Designing an antibody against ZapA

The starting design is an antibody Fv whose loops rest against a largely helical stretch of the cell division protein ZapA from Bacteroidota. All structures and binding outcomes here are computational estimates, and none has been measured.

Target: MDATQKIKINVVVAERSYRITVNSSDEEKVRKAVDLVNQNVKRNKENNVYRDFQDLLSMSCLQFATENVKYEADHTYRDQCLEQKLEELSALLDENLDS

Starting design: VH: QVQLKESGPGLVQPSQTLSLTCTVSGFSDTIYMDNWVRQATGRGLEWMGGVFQVGMAFYNSALKSRLTITRDTSKSQVFLKMHSLQSEDTATYYCARTTFNFDSFILKMGAWGQGTTVTVSS VL: DIQMTQSPASLSASLGETVTIECRASEDIRKVLAWYQQKPGKSPQLLIYNANKLETGVPSRFSGSGSGTQYSLKINSLQSEDVASYFCQHHVFSLSTFGGGTKLELK

Computed backbone of the complex, before any changes:
């Protein structure tokens, strides 16, 4: 029974509690994302390269955003590579059908 | 290896706006910030500010009101724009890259340009 | 804002001597401190990072130490090529601050 049901969950993000509304199908993903953020913030606290909590959050945001940009570039390259391979195969098929 | 090179006018007049360009070559696969640091003759180094690859910038509070640092990632360039120049802004201006390796707990401002001298006089 | 106070402002020493340059922070900087050498007419070069880690290619006669608010750069067996200005730096994600510098000269 897949419904676009919305539920309220409580999460702790970087030591602050939030009550947020999510689709029930997204709850596990949201909790996993919260865990990743909290693990990253904890690691950055150990680094000592920050002045205050705003720095810690900005470091975490930048790290995740940088990885997302790399992921998008990598995904785009793989898609283009697949398209090129399919075009090559299509050309080979045309040559053999015409001959 | 990252290489940085500053360029801009050598002489400007008081009250004008300084515009400098830092051209960066080479690749960094870590998080990095490109900084402007200046040095008046016979004086110390003064960090002016820096900009991350995503365009987020931070500034020396003493200069913040008249300073803007930006980047154009498509051309691998970093820009400095500083308004209301005075004679005390006469200095050598350096760009320098800070790399942040959070896995090994290393932060380094290890790559520096050669500097460009700016004189503010009438 | 963190203040970095460097001493002495200038220093004269003979070849072969050991010299020490001090850097004091206005608050605990948790060893987030670097040292730079700047020869006349040249850009600064990184010597030490994380208070006591030697940058690649830097002679082992250079060493750094300290914790909390007090840090030192030590040059053993001074060489003529060590004539330069030296700067300490605290650098975090959103801020960088340099010490006032120490000019090292030969007697």

H: and L: mark the antibody's heavy and light chains, and residues without a prefix belong to ZapA. Numbering is sequential along each chain.

H:Ile31, H:Phe52, H:Val54 and H:Phe102 cover a helical face formed by Met59, Leu62, Gln63 and Thr66. The light chain meets the neighboring loop, Asn48 to Arg51, with L:Phe93 spanning loop and helix. This design is the first incumbent, the one each candidate must beat.

Problem: What does L:Val92 to Ile do in CDR-L3?

Solution: Predicted binding is about the same, so the incumbent stays. Isoleucine adds a carbon but lies against Val49 and Tyr50 just as valine does. Elsewhere, some contacts form and others lapse.

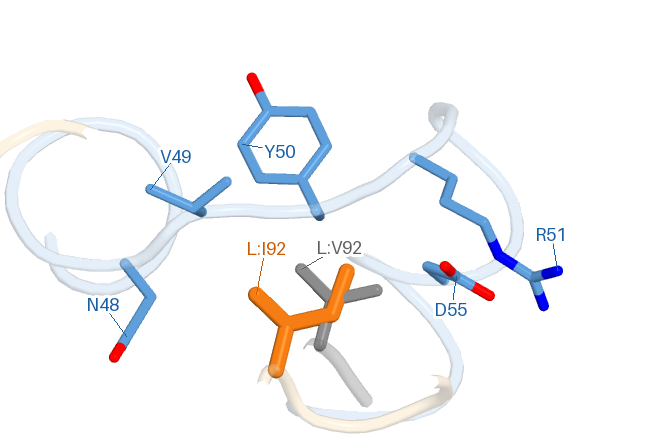
L:Val92 to Ile near Val49 and Tyr50, with the old side chain gray, the new one orange and target residues blue. Here and below, any dashes link polar atoms that lie close in one sampled model; the text counts only contacts that most of the models share.

Problem: Does L:Leu95 to Ile, further along CDR-L3, make a difference?

Solution: The candidate draws level in silico and is set aside. Both isomers only graze Arg51, so the position of the branch probably matters little.

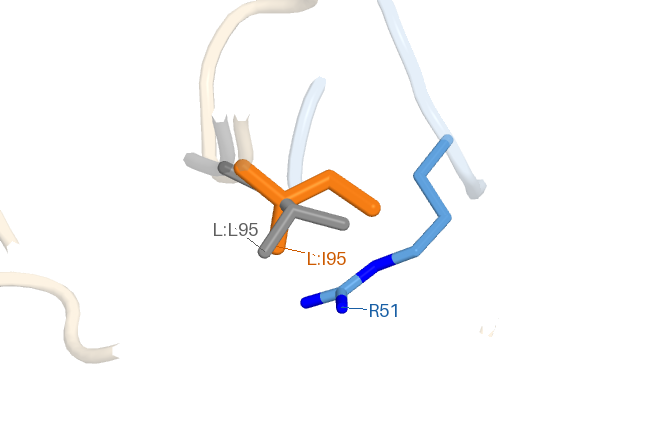
L:Leu95 to Ile beside Arg51.

Problem: What follows from L:Glu27 to Tyr in CDR-L1?

Solution: By the model, binding is about as likely as before, and the incumbent remains. An acid becomes an aromatic ring, but neither keeps a lasting contact with ZapA.

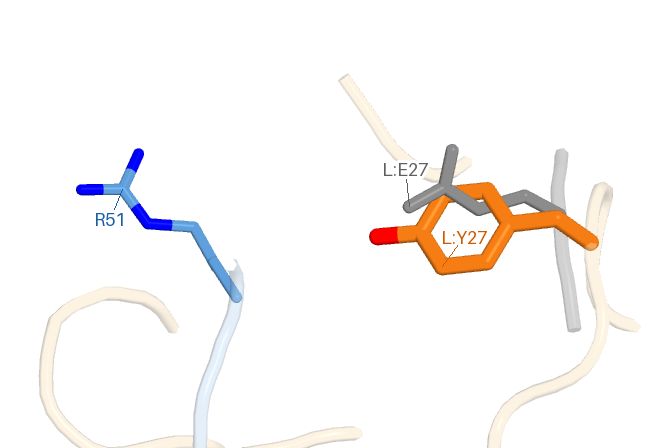
L:Glu27 to Tyr, shown with Arg51.

Problem: How do H:Phe52 to Val in CDR-H2, and H:Phe102 to Asn and H:Phe105 to Thr in CDR-H3, fare together?

Solution: They are predicted to impair binding and are dropped. H:Phe52 touches Leu62, H:Phe102 meets Met59 and Gln63, and H:Phe105 lies on Asn47, whereas the candidate cannot be placed reliably. Losing so much nonpolar surface may be responsible, though no single mutation can be blamed.

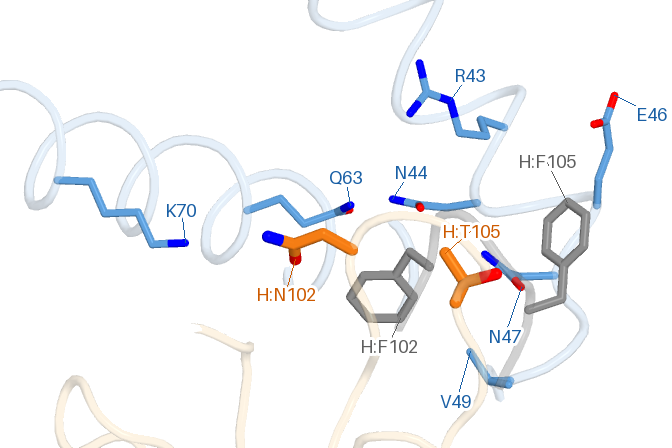
H:Phe102 to Asn and H:Phe105 to Thr, overlaid on the incumbent's pose near Asn47 and Gln63.

Problem: What about H:Phe52 to Glu, H:Gln53 to Asn and L:Phe93 to Ile?

Solution: This candidate underperforms in silico and is discarded, its position on ZapA uncertain. In the incumbent, H:Gln53 only brushes Thr66, but both phenylalanines touch Leu62, and L:Phe93 also reaches Asp55, Ser58 and Met59. A charge beside nonpolar Leu62 is one plausible cost.

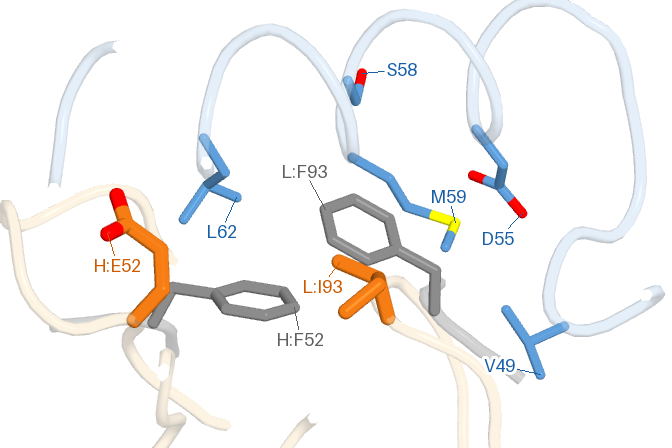
L:Phe93 to Ile and H:Phe52 to Glu with Asp55, Ser58, Met59 and Leu62.

Problem: Suppose H:Ile31 to Tyr in CDR-H1 joins L:Val32 to Ala in CDR-L1 and L:Val92 to Ile. What happens?

Solution: The trio is predicted to improve binding and becomes the incumbent. H:Tyr31 keeps Gln63 and Thr66, gives up Leu62 and hydrogen-bonds to Glu67, which an isoleucine side chain cannot do. L:Ala32 touches Val49 instead of Asn48, and L:Ile92 adds Arg51. Elsewhere, the H:Phe102 backbone bonds to Asn48, while the H:Asp29 backbone lets go of Lys70. L:Ile92 alone is neutral, so the gain presumably needs at least one of its companions.

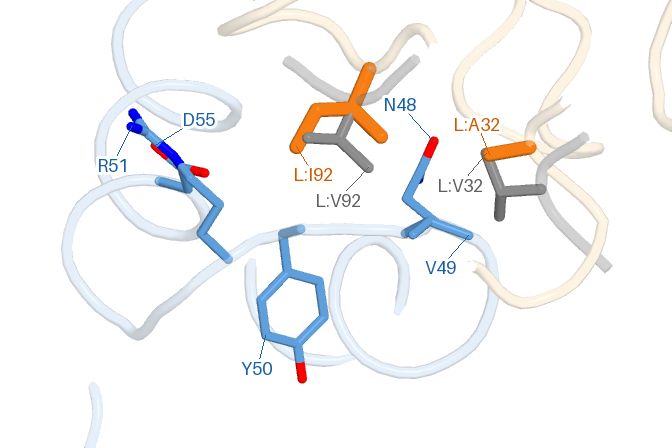
L:Val92 to Ile and L:Val32 to Ala beside Asn48, Val49, Tyr50 and Arg51.

Problem: Where do H:Phe102 to Gln, H:Asp103 to Leu and L:Leu95 to Trp lead?

Solution: By the model, this candidate is far less likely to bind, and it is rejected. In the incumbent, H:Phe102 lies against Asn48, Met59 and Gln63, the H:Asp103 backbone bonds to Asn47, and L:Leu95 rests on Arg51. The lost phenyl ring or the bulky tryptophan could be at fault, but there is no dependable structure to consult.

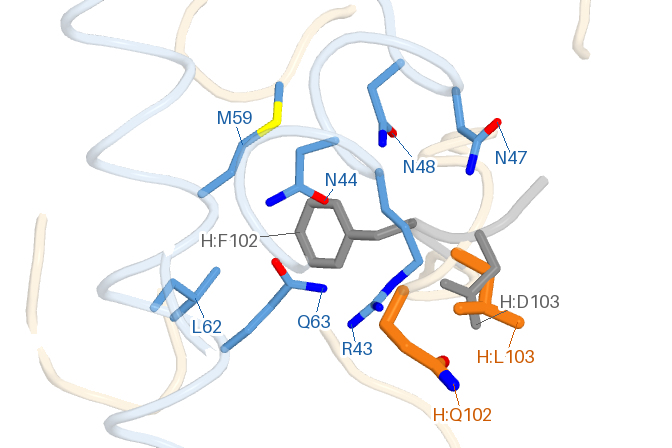
H:Phe102 to Gln and H:Asp103 to Leu, overlaid on the incumbent's pose near Asn47, Asn48, Met59 and Gln63.

Problem: What is the effect of H:Phe52 to Thr alone?

Solution: It outperforms the incumbent in silico and is carried forward. Threonine still touches Leu62, and H:Tyr31, H:Gln53 and H:Val54 now join it there, the latter two leaving Thr66. The smaller side chain seems to let its neighbors close around the leucine.

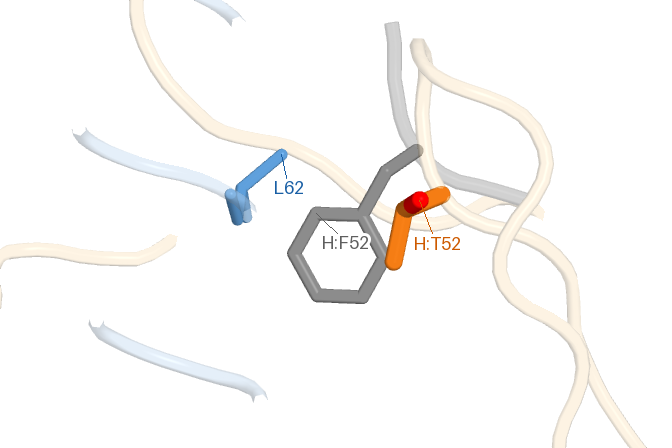
H:Phe52 to Thr beside Leu62.

Problem: How does L:Phe93 to Ile behave by itself?

Solution: It is predicted to impair binding severely, so phenylalanine stays. The ring covers Ser58, Met59 and Leu62, and with isoleucine no convincing arrangement emerges. In these surroundings, the smaller side chain may leave too much of the helix uncovered.

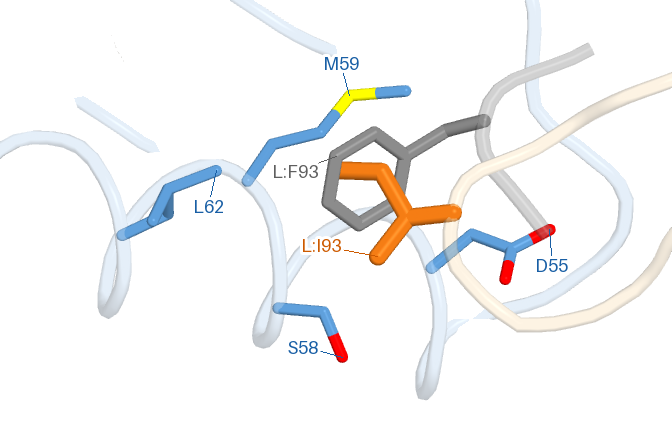
L:Phe93 to Ile with Ser58, Met59 and Leu62.

Problem: What comes of H:Tyr31 to Phe, H:Ser104 to His and H:Phe105 to Val?

Solution: The candidate underperforms badly in silico and is dropped. Beforehand, H:Tyr31 covers Leu62, Gln63 and Thr66, H:Ser104 skims Asn47, and H:Phe105 meets Asn48 and Val49. The new contacts are uncertain, and the loss of tyrosine's hydroxyl cannot be separated from the CDR-H3 changes.

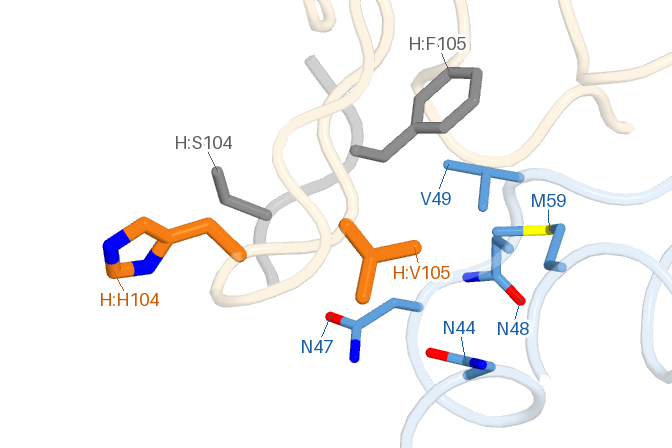
H:Phe105 to Val and H:Ser104 to His near Asn47, Asn48 and Val49.

Problem: And H:Phe105 to Trp with L:Arg30 to Phe and L:Phe93 to Asn?

Solution: Binding becomes much less likely by the model, and the incumbent stands. H:Phe105 and L:Arg30, in CDR-L1, both touch Val49, while their replacements cannot be located with confidence. New rings might crowd that loop, or polar asparagine might suit Met59 and Leu62 poorly.

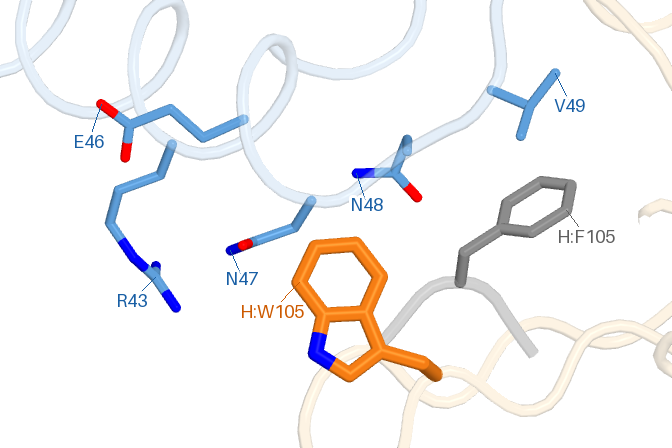
H:Phe105 to Trp, overlaid on the incumbent's pose near Asn47, Asn48 and Val49.

Problem: What does H:Tyr31 to Asn do on its own?

Solution: Predicted binding falls sharply, so tyrosine is retained. Its ring stretches across Leu62, Gln63 and Thr66, and the candidate has no reliable placement. Asparagine can form hydrogen bonds but is probably too short and polar to replace that surface.

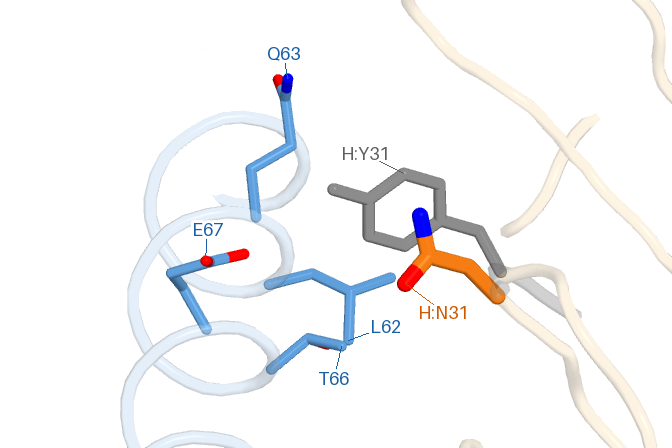
H:Tyr31 to Asn with Leu62, Gln63, Thr66 and Glu67.

Problem: How does H:Phe105 to Asn compare?

Solution: It roughly ties with the incumbent in silico and is not adopted. Asparagine lies against Asn47, whereas the ring touches Asn48 and Val49. This position apparently does not require an aromatic side chain.

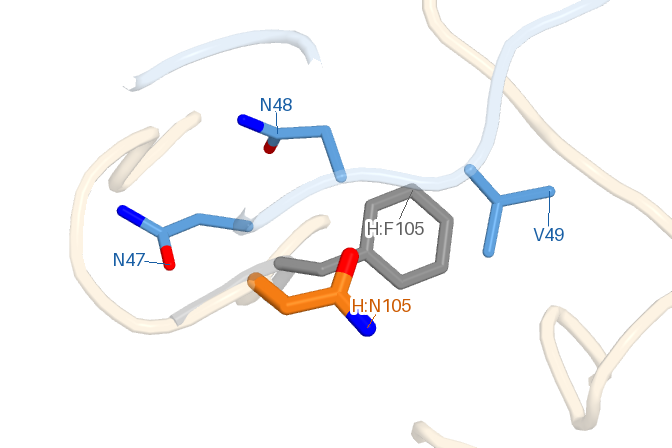
H:Phe105 to Asn beside Asn47, Asn48 and Val49.

Problem: What if H:Phe105 to Asn comes with L:Arg30 to Lys and L:Phe93 to Ile?

Solution: By the model, this candidate is more likely to bind, and all three mutations enter the incumbent. H:Asn105 again takes Asn47, L:Lys30 keeps Val49, and L:Ile93 holds Ser58 and Met59 while trading Leu62 for Asp55. Meanwhile, H:Phe100 reaches Leu62, H:Met56 reaches Cys61, and H:Gln53 regains Thr66.

Alone, L:Ile93 is very costly in silico and H:Asn105 is neutral, so context evidently matters. The heavy chain may make up for the missing ring, but lysine is not tested separately and cannot claim the credit.

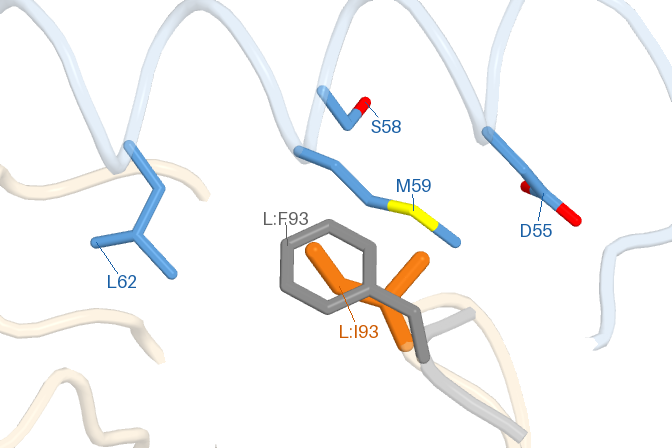
L:Phe93 to Ile among Asp55, Ser58, Met59 and Leu62.

Problem: What results from H:Tyr31 to Lys, H:Gln53 to Glu and L:Ile92 to Asn?

Solution: They are predicted to impair binding greatly and are left behind. H:Tyr31 and H:Gln53 both cover Leu62 and Thr66, hydrogen-bonding to Glu67 and Thr66 respectively, while L:Ile92 lines Val49, Tyr50 and Arg51. No trustworthy complex emerges, perhaps because charges arrive near Leu62 just as the loop loses a nonpolar partner.

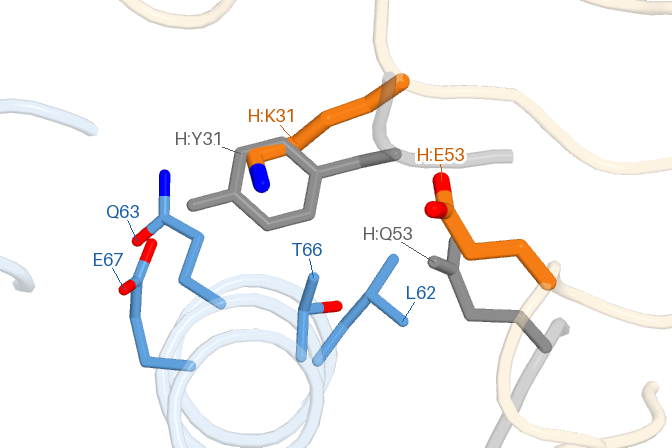
H:Tyr31 to Lys and H:Gln53 to Glu with Leu62, Gln63, Thr66 and Glu67.

Problem: How do H:Thr52 to Ile, L:Lys30 to Val and L:Ile92 to Asn turn out?

Solution: The candidate underperforms by a wide margin in silico, and the incumbent holds. H:Thr52 touches Leu62, and L:Lys30 and L:Ile92 share Val49, but where their replacements sit is unclear. L:Asn92 appears in two large setbacks, which makes it a suspect without isolating it.

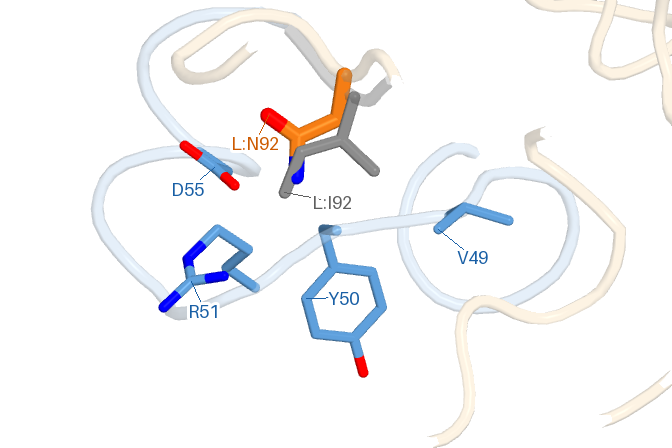
L:Ile92 to Asn beside Val49, Tyr50 and Arg51.

The best design overall carries H:Tyr31, H:Thr52, H:Asn105, L:Lys30, L:Ala32, L:Ile92 and L:Ile93. It far outperforms the start in silico, with moderate confidence in its predicted interface.

Final design: VH: QVQLKESGPGLVQPSQTLSLTCTVSGFSDTYYMDNWVRQATGRGLEWMGGVTQVGMAFYNSALKSRLTITRDTSKSQVFLKMHSLQSEDTATYYCARTTFNFDSNILKMGAWGQGTTVTVSS VL: DIQMTQSPASLSASLGETVTIECRASEDIKKALAWYQQKPGKSPQLLIYNANKLETGVPSRFSGSGSGTQYSLKINSLQSEDVASYFCQHHIISLSTFGGGTKLELK

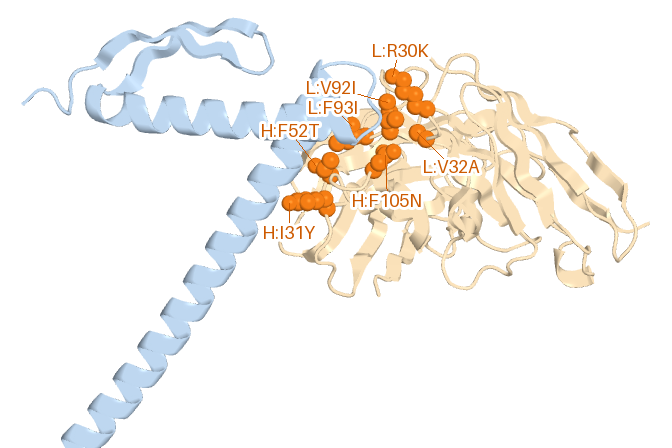
The whole final complex, with ZapA pale blue, the antibody pale orange and side chains that differ from the start as orange spheres.

On the helix, the predictions favor a mostly nonpolar enclosure of Leu62, built from H:Tyr31, H:Val54, H:Met56, H:Phe100 and H:Phe102, with compact H:Thr52 apparently leaving room. Uncharged hydrogen-bonding groups suit its rim, where H:Tyr31 meets Glu67 and H:Gln53 meets Thr66.

Along the loop, they favor small L:Ala32 at Val49, hydrophobic L:Ile92 across Val49 to Arg51, and the hydroxyl of L:Ser94 bonding to Arg51 and Asp55. Position H:105 accepts either phenylalanine or asparagine. Position L:93 seems to want a hydrophobic side chain against Ser58 and Met59, with isoleucine favored only alongside H:Asn105 and L:Lys30.

The predictions discourage a short polar residue at H:31 and, less certainly because those mutations come in groups, charges beside Leu62, removal of the H:Phe102 ring and asparagine at L:92.